An aspartate on a loop of the target stands out at this site, engaged by the binder through both its side chain and its backbone. The target is a ferrous iron transporter FeoA-like domain-containing protein from Corynebacterium, and the binder is a nanobody. Every structure and every effect on binding described here comes from computation, not experiment.

Target sequence: MLSLFSIPVGHSCVLQHVGEEFLSRPMRQRMAELGLRAGTHIAICQKTAGGGRVLRIGNTRYAVDKDTSKQLMVAAGEN

Starting nanobody: QVQLVESGGGLVQPGGSLRLSCAASGIDLGLYNVGWYRQAPGKQRELVARSSVTGSTTYADSVKGRFTISRDNDKSTVYLQMNSLKPEDTAVYYCNISDPFYPPGGLINSWGQGTQVTVSS

Structure prediction before any mutation:
């Protein structure tokens, strides 16, 4: 099982698991509202200067910071 | 609007201790990374300590083993315990929160007004 942090720019992945033991309940609810659910396809568009990632989910883009990207467990997707 | 108010600064002798507090209002602190930064006169603002939403912590090398960041999400408060203080720690200390998720180019953090820490004999 890989973290989102490990997926190269230009590649995609499928969200498998969020580290629920280490994330607050409000944050888990926010992730669901952002579309970060098990089975969601995520494309890695860019790295940020702080080591985070710009993600594309459907037609929406947003950044996630480095520490959070390491807690999003994914399966490698197709190129 | 997020409001951050630091307290606990002051004058202390070398080797002394201080505990800084940052009261956060208008937010659910569990949604944010939290941190302490400092700025001495003529220097750039630098990271002192950070506690992420995932529970990981990061410290500047110059403070490792001496400073401890903690948070109490239920009380919406961030703390910095500073032990074994040195004159080099003299600075204005700022509380910071940041959103781990943000639109590209959008606002991602909020800052307090700062609290002065002075370490001198």
């Amino acid at each position: 099982m890989l973290s989102l942090f490990s997926i190269p720019v230009g590649h995609s992945c499928v969200l498998q698991h969020v580290g629920e033991e280490f994330l607050s309940r409000p944050m888990r609810q926010r992730m669901a509202e952002l579309g970060l659910r098990a089975g969601t396809h995520i494309a890695i568009c860019q790295k940020t200067a702080g080591g985070g990632r710009v993600l594309r989910i459907g037609n929406t883009r947003y950044a996630v910071d480095k520490d959070t990207s390491k807690q999003l467990m994914v399966a490698a997707g197709e190129n | 609007q997020v409001q951050l108010v630091e307290s606990g600064g002051g004058l202390v002798q070398p080797g002394g201790s201080l505990r800084l507090s940052c009261a956060a209002s208008g937010i659910d602190l569990g949604l944010y990374n939290v941190g302490w930064y400092r700025q001495a006169p003529g220097k750039q603002r630098e990271l002192v300590a950070r506690s992420s939403v995932t529970g990981s912590t990061t410290y500047a090398d110059s403070v490792k083993g001496r400073f401890t960041i903690s948070r109490d999400n239920d009380k919406s408060t961030v703390y910095l315990q500073m032990n074994s203080l040195k004159p080099e720690d003299t600075a204005v200390y700022y509380c910071n929160i940041s959103d781990p998720f943000y639109p590209p180019g959008g606002l991602i953090n909020s800052w307090g007004q700062g609290t002065q820490v002075t370490v001198s004999s």

Numbering runs sequentially along each chain, without an antibody scheme. That aspartate, Asp65, hydrogen-bonds to the binder's Asn33 and the backbone of its Pro100, while binder Arg50 forms salt bridges with both Asp65 and the neighbouring Asp67. The nanobody's CDR3 loop lies along the target strand from Arg61 to Val64 and sets Phe101 into a hydrophobic pocket beside it. Each trial changes the incumbent, the best design so far.

## Trial 1: Leu31 to tyrosine

Suppose CDR1 has tyrosine in place of Leu31. Is that an upgrade for binding?

Result: No, a large predicted downgrade. Leucine rests against Pro26 and Met27 on a target helix, whereas the tyrosine variant cannot be placed reliably on the target. The ring may be too bulky here.

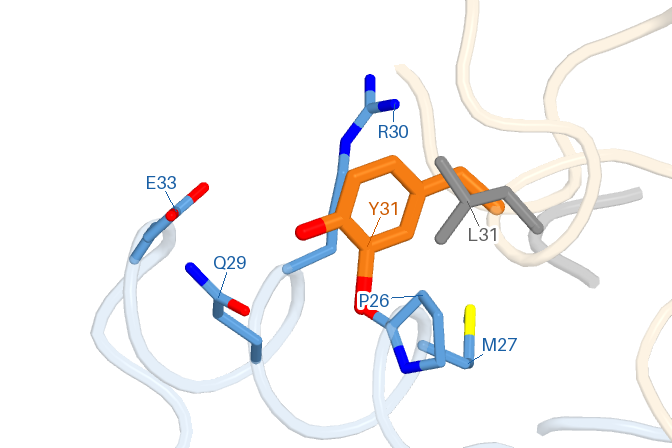
Tyrosine in place of Leu31 near target Pro26, Met27 and Arg30, with the old side chain gray, the new one orange and target residues blue. Throughout, dashed lines are the polar contacts of just the one model drawn; the description keeps to bonds found in a majority of the models.

## Trial 2: Ser52 to lysine

What does lysine in place of Ser52, in CDR2, do to complex formation?

Result: It is predicted to be strongly disfavoured. Serine only grazes target Asp67, and with lysine no dependable complex emerges. A positive charge looks suited to this acidic patch, so the side chain's length may be the obstacle.

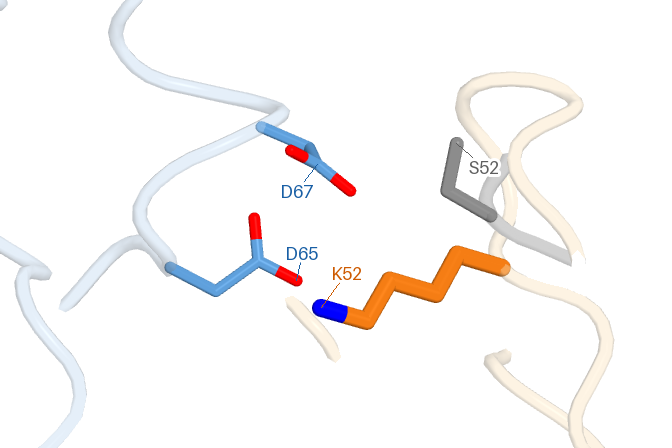
Lysine in place of Ser52, with target Asp65 and Asp67.

## Trial 3: Phe101 to methionine

Is methionine in place of Phe101 better, worse or the same for binding?

Result: Worse, by prediction. The CDR3 ring contacts target Met27, Met31, Leu34, Leu36, Tyr62, Val64 and Thr68, and its backbone hydrogen-bonds to Arg30. Methionine leaves the binding arrangement uncertain; though hydrophobic, it may be too flexible to anchor the loop.

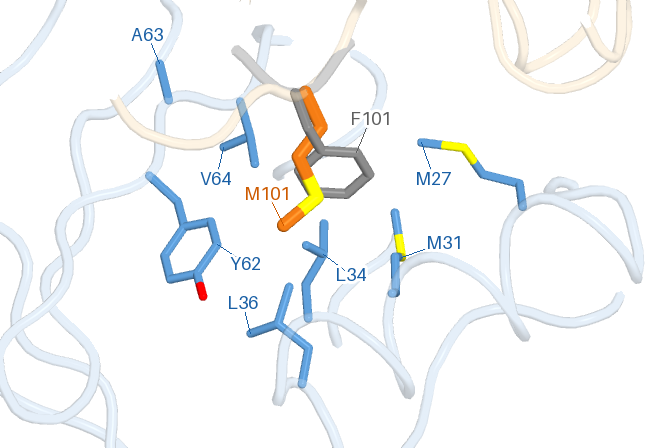
Methionine in place of Phe101, with target Met31, Leu34, Tyr62 and Val64.

## Trial 4: Phe101 to isoleucine

Does isoleucine in place of Phe101 help or harm binding?

Result: Neither, really, in the model. Isoleucine keeps the backbone bond to target Arg30 and touches Met31, Val64 and Thr68, while contacts shift elsewhere. A compact, branched hydrophobe seems an adequate substitute, but the starting design remains the incumbent.

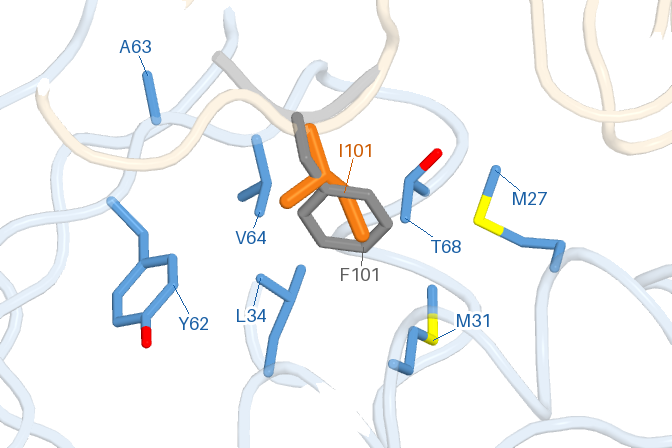
Isoleucine in place of Phe101, with target Met31, Val64 and Thr68.

## Trial 5: Pro104 to valine

In what direction, if any, does valine in place of Pro104, in CDR3, move binding?

Result: Upward, as predicted binding improves, and Val104 is carried forward. Like proline, valine lies against target Arg61 and Tyr62, but it adds a backbone-to-backbone hydrogen bond with Arg61. Proline has no amide hydrogen and restricts the backbone, so better pairing with the target strand is a likely explanation.

Elsewhere, binder Ser52 gains a hydrogen bond to target Asp67, Thr54 trades contact with target Gln71 for Asp67, and Pro103 meets target Tyr62. Binder Asp28 and Val53 lose their packing against target Pro26 and Met27, respectively.

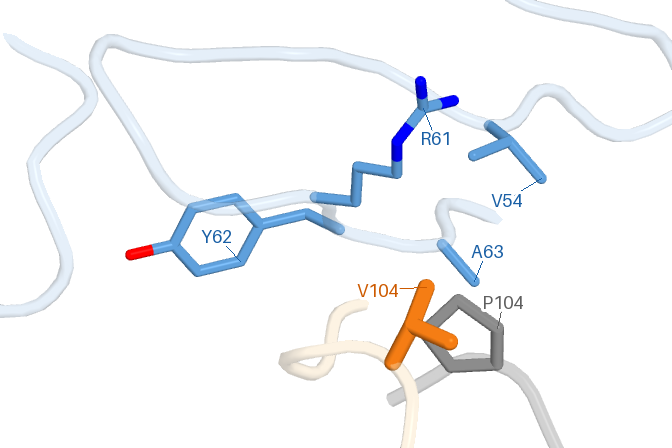
Valine in place of Pro104, with target Arg61, Tyr62 and Ala63.

## Trial 6: Phe101 to valine

Up, down or flat: binding with valine in place of Phe101?

Result: Predicted to be about flat, so Phe101 stays. In this incumbent the ring touches target Leu34, Leu36, Tyr62 and Val64. Valine reaches Met31, Leu34 and Val64, and binder Pro103 also settles against Leu34. The pocket apparently does not require an aromatic ring.

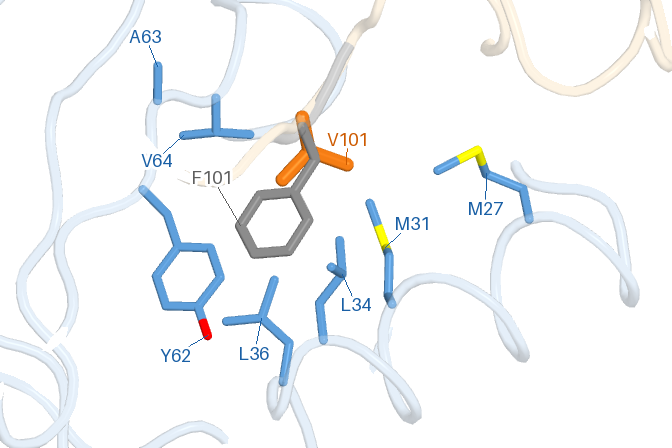
Valine in place of Phe101, with target Met31, Leu34 and Val64.

## Trial 7: Val53 to lysine

Suppose CDR2 has lysine in place of Val53. Is that an upgrade?

Result: No, a steep downgrade in computed binding. Valine lightly brushes target Phe22, Leu23 and Thr68; the lysine variant finds no convincing fit. A long, charged side chain probably sits poorly in these largely nonpolar surroundings.

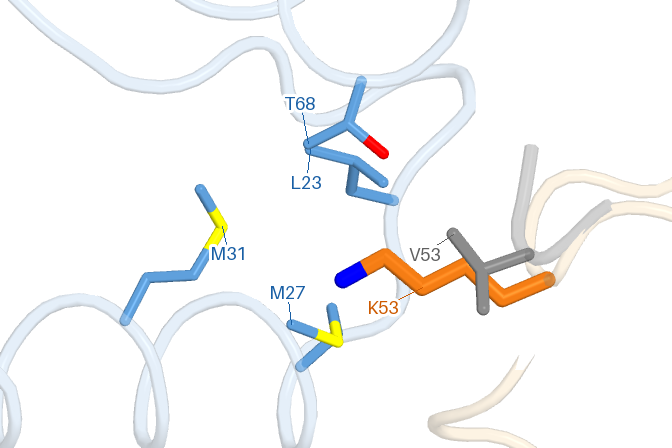
Lysine in place of Val53, laid onto the incumbent's pose, with target Leu23, Met27, Met31 and Thr68.

## Trial 8: Val104 to aspartate

How does complex formation respond to aspartate in place of Val104?

Result: It is predicted to be heavily disfavoured. Valine's backbone bond to target Arg61 and its packing with Arg61 and Tyr62 give way to an uncertain complex. Despite the nearby arginine, aspartate may lose out because it is costly to bury and less suited to strand geometry.

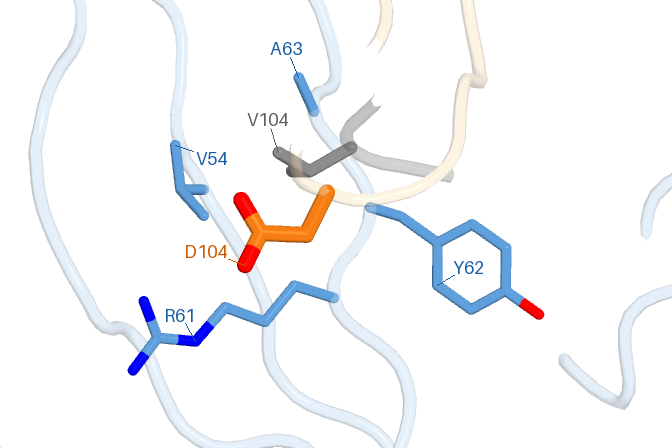
Aspartate in place of Val104, with target Val54, Arg61 and Tyr62.

## Trial 9: Phe101 to tryptophan

Is tryptophan in place of Phe101 better than the incumbent, worse or the same?

Result: Far worse for modelled binding. Phenylalanine fits among target Leu34, Leu36, Tyr62 and Val64, but tryptophan yields no trustworthy placement. Since the smaller isoleucine and valine are tolerated, the double ring probably overfills the pocket.

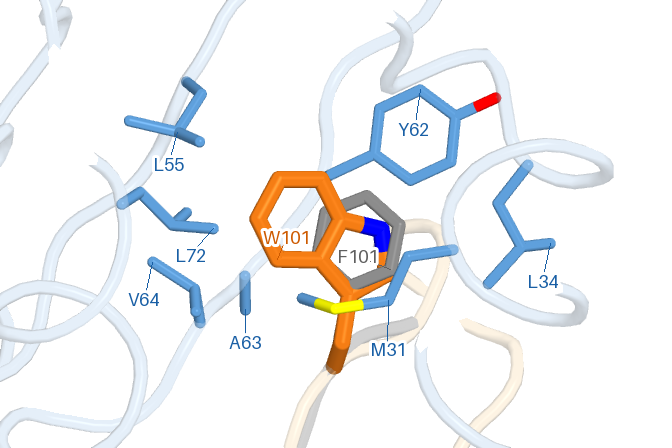
Tryptophan in place of Phe101, with target Met31, Leu34, Tyr62 and Val64.

## Trial 10: Pro103 to serine

Does serine in place of Pro103, in CDR3, help or harm?

Result: It greatly harms predicted binding. Proline leans on target Tyr62, and with serine the binder's position becomes unclear. Proline rings pack well against aromatics and stiffen loops, and either role could matter here.

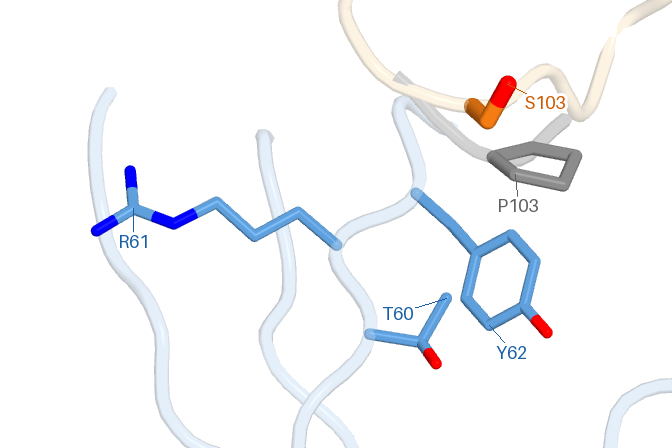
Serine in place of Pro103, with target Thr60, Arg61 and Tyr62.

## Trial 11: Pro100 to tyrosine

Which way, if any, does tyrosine in place of Pro100, in CDR3, move binding?

Result: Downward, in the prediction. Tyrosine retains proline's contact with target Met27 and backbone bond with Asp65, adding a hydrogen bond to the Met27 backbone and packing against Met31 and Thr68. However, binder Arg50 loses its salt bridge to target Asp67. That loss, or a looser loop, may outweigh the new contacts.

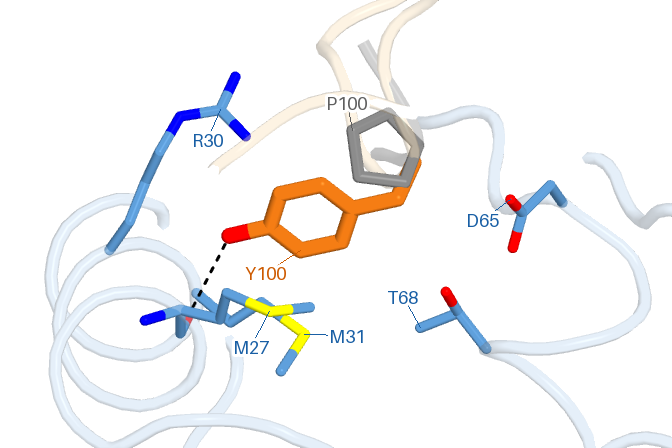
Tyrosine in place of Pro100, with target Met27, Met31, Asp65 and Thr68.

## Trial 12: Leu31 to aspartate

Up, down or flat: binding with aspartate in place of Leu31?

Result: Down, as computed. The incumbent's leucine covers target Pro26, Met27 and Arg30, while aspartate only skims the first two. Taken with the tyrosine trial, this suggests that the helix prefers a medium-sized nonpolar partner.

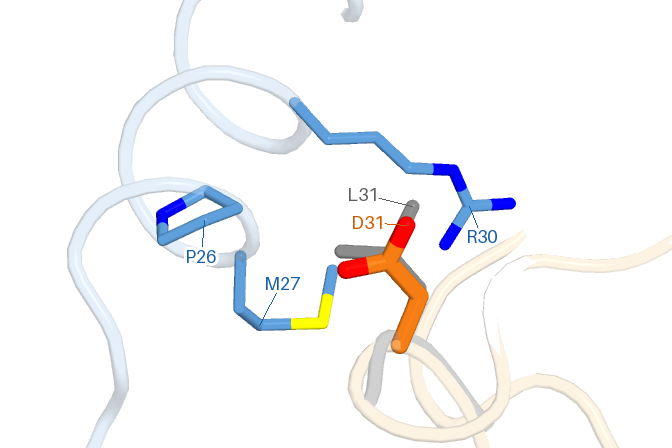
Aspartate in place of Leu31, with target Pro26, Met27 and Arg30.

## Trial 13: Ser52 to histidine

Suppose the binder has histidine in place of Ser52. Is that an upgrade?

Result: No, the prediction is more of a wash, and Ser52 stays. Serine hydrogen-bonds to target Asp67; histidine still touches it but bonds to Asp65 and Thr68 instead. Binder Arg50 loses its salt bridge to Asp67, so gains and losses may cancel.

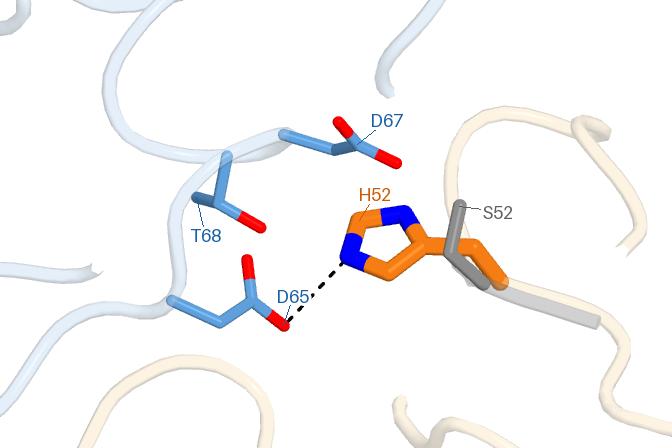
Histidine in place of Ser52, with target Asp65, Asp67 and Thr68.

## Trial 14: Asp28 to isoleucine

What does isoleucine in place of Asp28, in CDR1, do to complex formation?

Result: It is predicted to be essentially unaffected, and the change is not kept. Neither residue holds a lasting contact with the target, which may explain the indifference. Elsewhere, binder Phe101 picks up contact with target Met31.

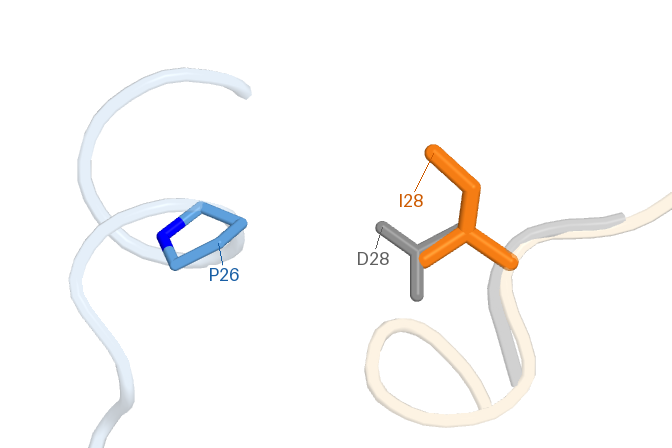
Isoleucine in place of Asp28, with target Pro26.

## Trial 15: Pro100 to lysine

Is binding better, worse or the same with lysine in place of Pro100?

Result: Expected to be much worse. Proline touches target Met27 and pairs with the Asp65 backbone, while lysine gives no reliable complex. Like tyrosine it removes proline's constraint, and a charge beside the methionine may add to the cost.

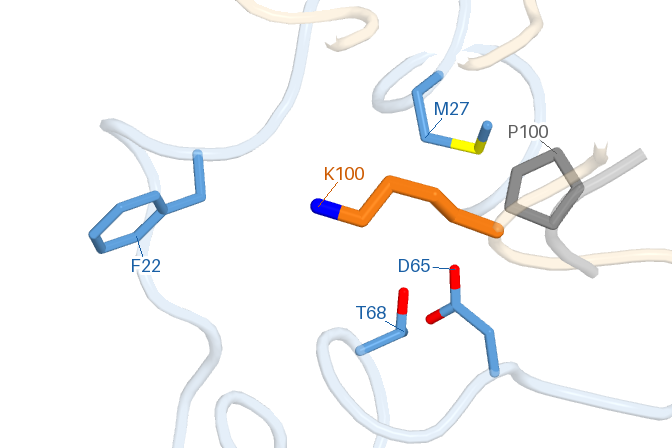
Lysine in place of Pro100, with target Phe22, Met27 and Asp65.

## Trial 16: Pro103 to leucine

Does leucine in place of Pro103 help or harm?

Result: It severely harms modelled binding. Proline's fit against target Tyr62 is replaced by an unresolved arrangement. Hydrophobic character alone appears insufficient at this position.

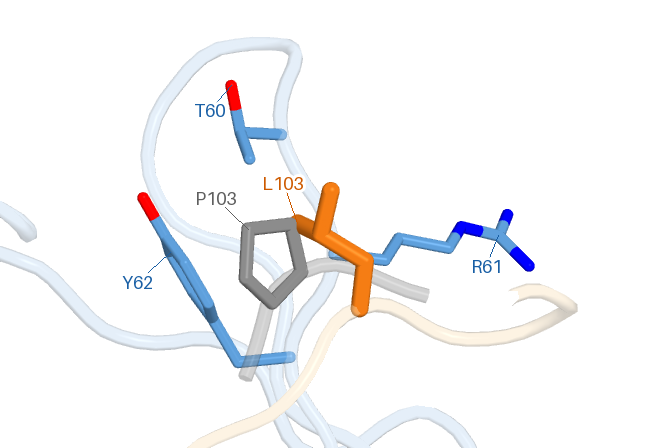
Leucine in place of Pro103, with target Thr60, Arg61 and Tyr62.

## Trial 17: Pro103 to asparagine

In what direction, if any, does asparagine in place of Pro103 move binding?

Result: Sharply downward, by prediction. Asparagine often suits turns, yet without proline against target Tyr62 the complex is again ill-defined. The setbacks with serine, leucine and asparagine together suggest a need for proline's particular shape.

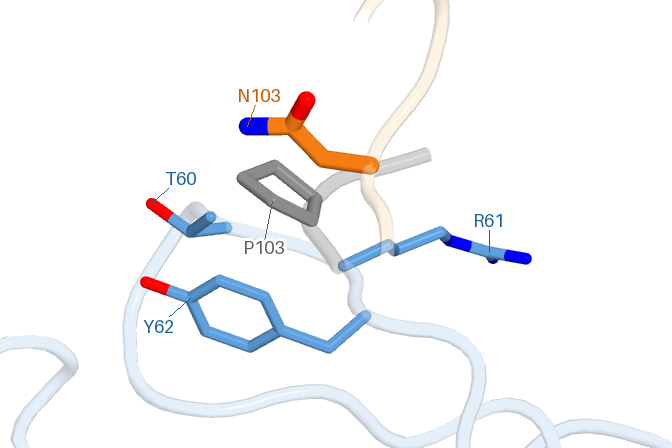
Asparagine in place of Pro103, with target Thr60, Arg61 and Tyr62.

## Trial 18: Ile108 to lysine

Up, down or flat: binding with lysine in place of Ile108, in CDR3?

Result: Up, by a large predicted margin, and Lys108 joins Val104 in the incumbent. Neither isoleucine nor lysine keeps in contact with the target. Binder Thr54 gains packing against target Phe22, and Phe101 against target Met31, but each of these also appears in a neutral trial. The contacts therefore do not explain the gain; an indirect effect on loop shape or charge is possible.

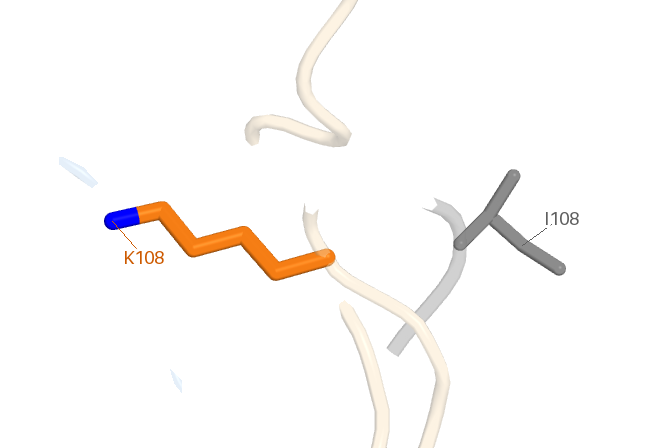
Lysine in place of Ile108, with no target residue near enough to be drawn.

## Trial 19: Thr54 to phenylalanine

Suppose CDR2 has phenylalanine in place of Thr54. Is that an upgrade for binding?

Result: No, a predicted downgrade, so Thr54 stays. Threonine sits against target Phe22 and Asp67, whereas the ring reaches Val18, Leu23, Thr68 and Gln71. CDR1 gains contacts, but binder Ser56 loses its hydrogen bond to target Asp67, Pro103 its packing with target Tyr62, and Val104 its backbone bond to target Arg61. The added bulk may tilt the nanobody away from the strand.

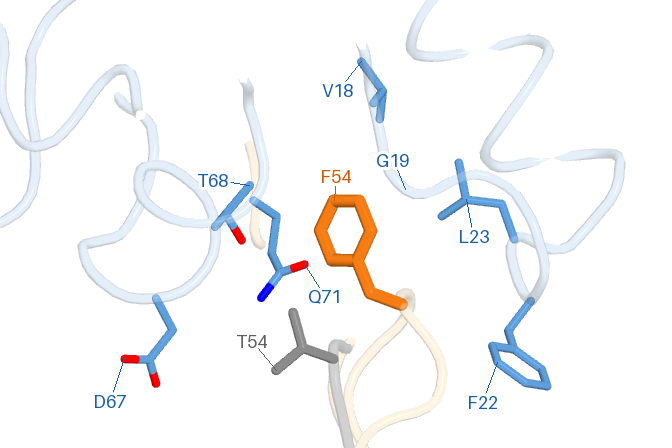
Phenylalanine in place of Thr54, with target Val18, Phe22, Leu23, Asp67 and Gln71.

## The final design and what the target wants

The best design has valine in place of Pro104 and lysine in place of Ile108. It is predicted to bind far better than the starting nanobody, and its interface is modelled with confidence.

Final sequence: QVQLVESGGGLVQPGGSLRLSCAASGIDLGLYNVGWYRQAPGKQRELVARSSVTGSTTYADSVKGRFTISRDNDKSTVYLQMNSLKPEDTAVYYCNISDPFYPVGGLKNSWGQGTQVTVSS

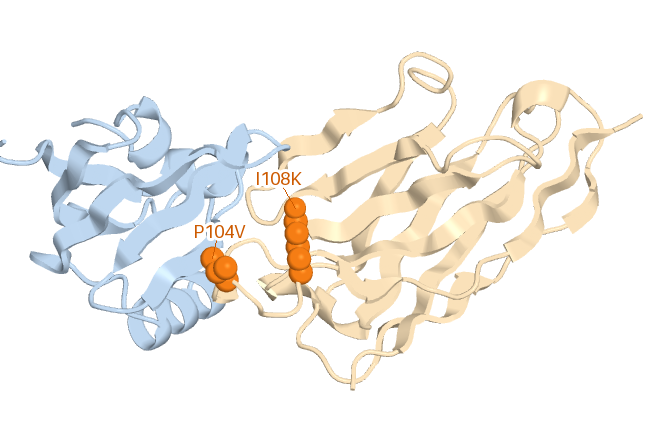
The whole final complex, with the target pale blue, the binder pale orange, and the changed side chains, Val104 and Lys108, as orange spheres.

The predictions favour a CDR3 that pairs with the target backbone, with binder Pro100, Tyr102 and Val104 bonding to target Asp65, Ala63 and Arg61, respectively. They favour proline at binder positions 100 and 103, but valine over proline or aspartate at 104. Position 101 fills the hydrophobic pocket about equally well with phenylalanine, isoleucine or valine, while methionine and especially tryptophan fare worse. Lysine is favoured at 108, for reasons that remain unclear.

Around this core, the favoured design keeps nonpolar Leu31 on the target helix and acidic Asp99 opposite target Arg30. It meets target Asp65 and Asp67 with Arg50 and the small polar side chains of Asn33, Ser52, Thr54 and Ser56, with histidine also tolerated at 52. The predictions argue against lysine at binder positions 52, 53 and 100, aspartate at 31, and aromatic bulk at 31, 54 and 100, even where a larger side chain brings new contacts.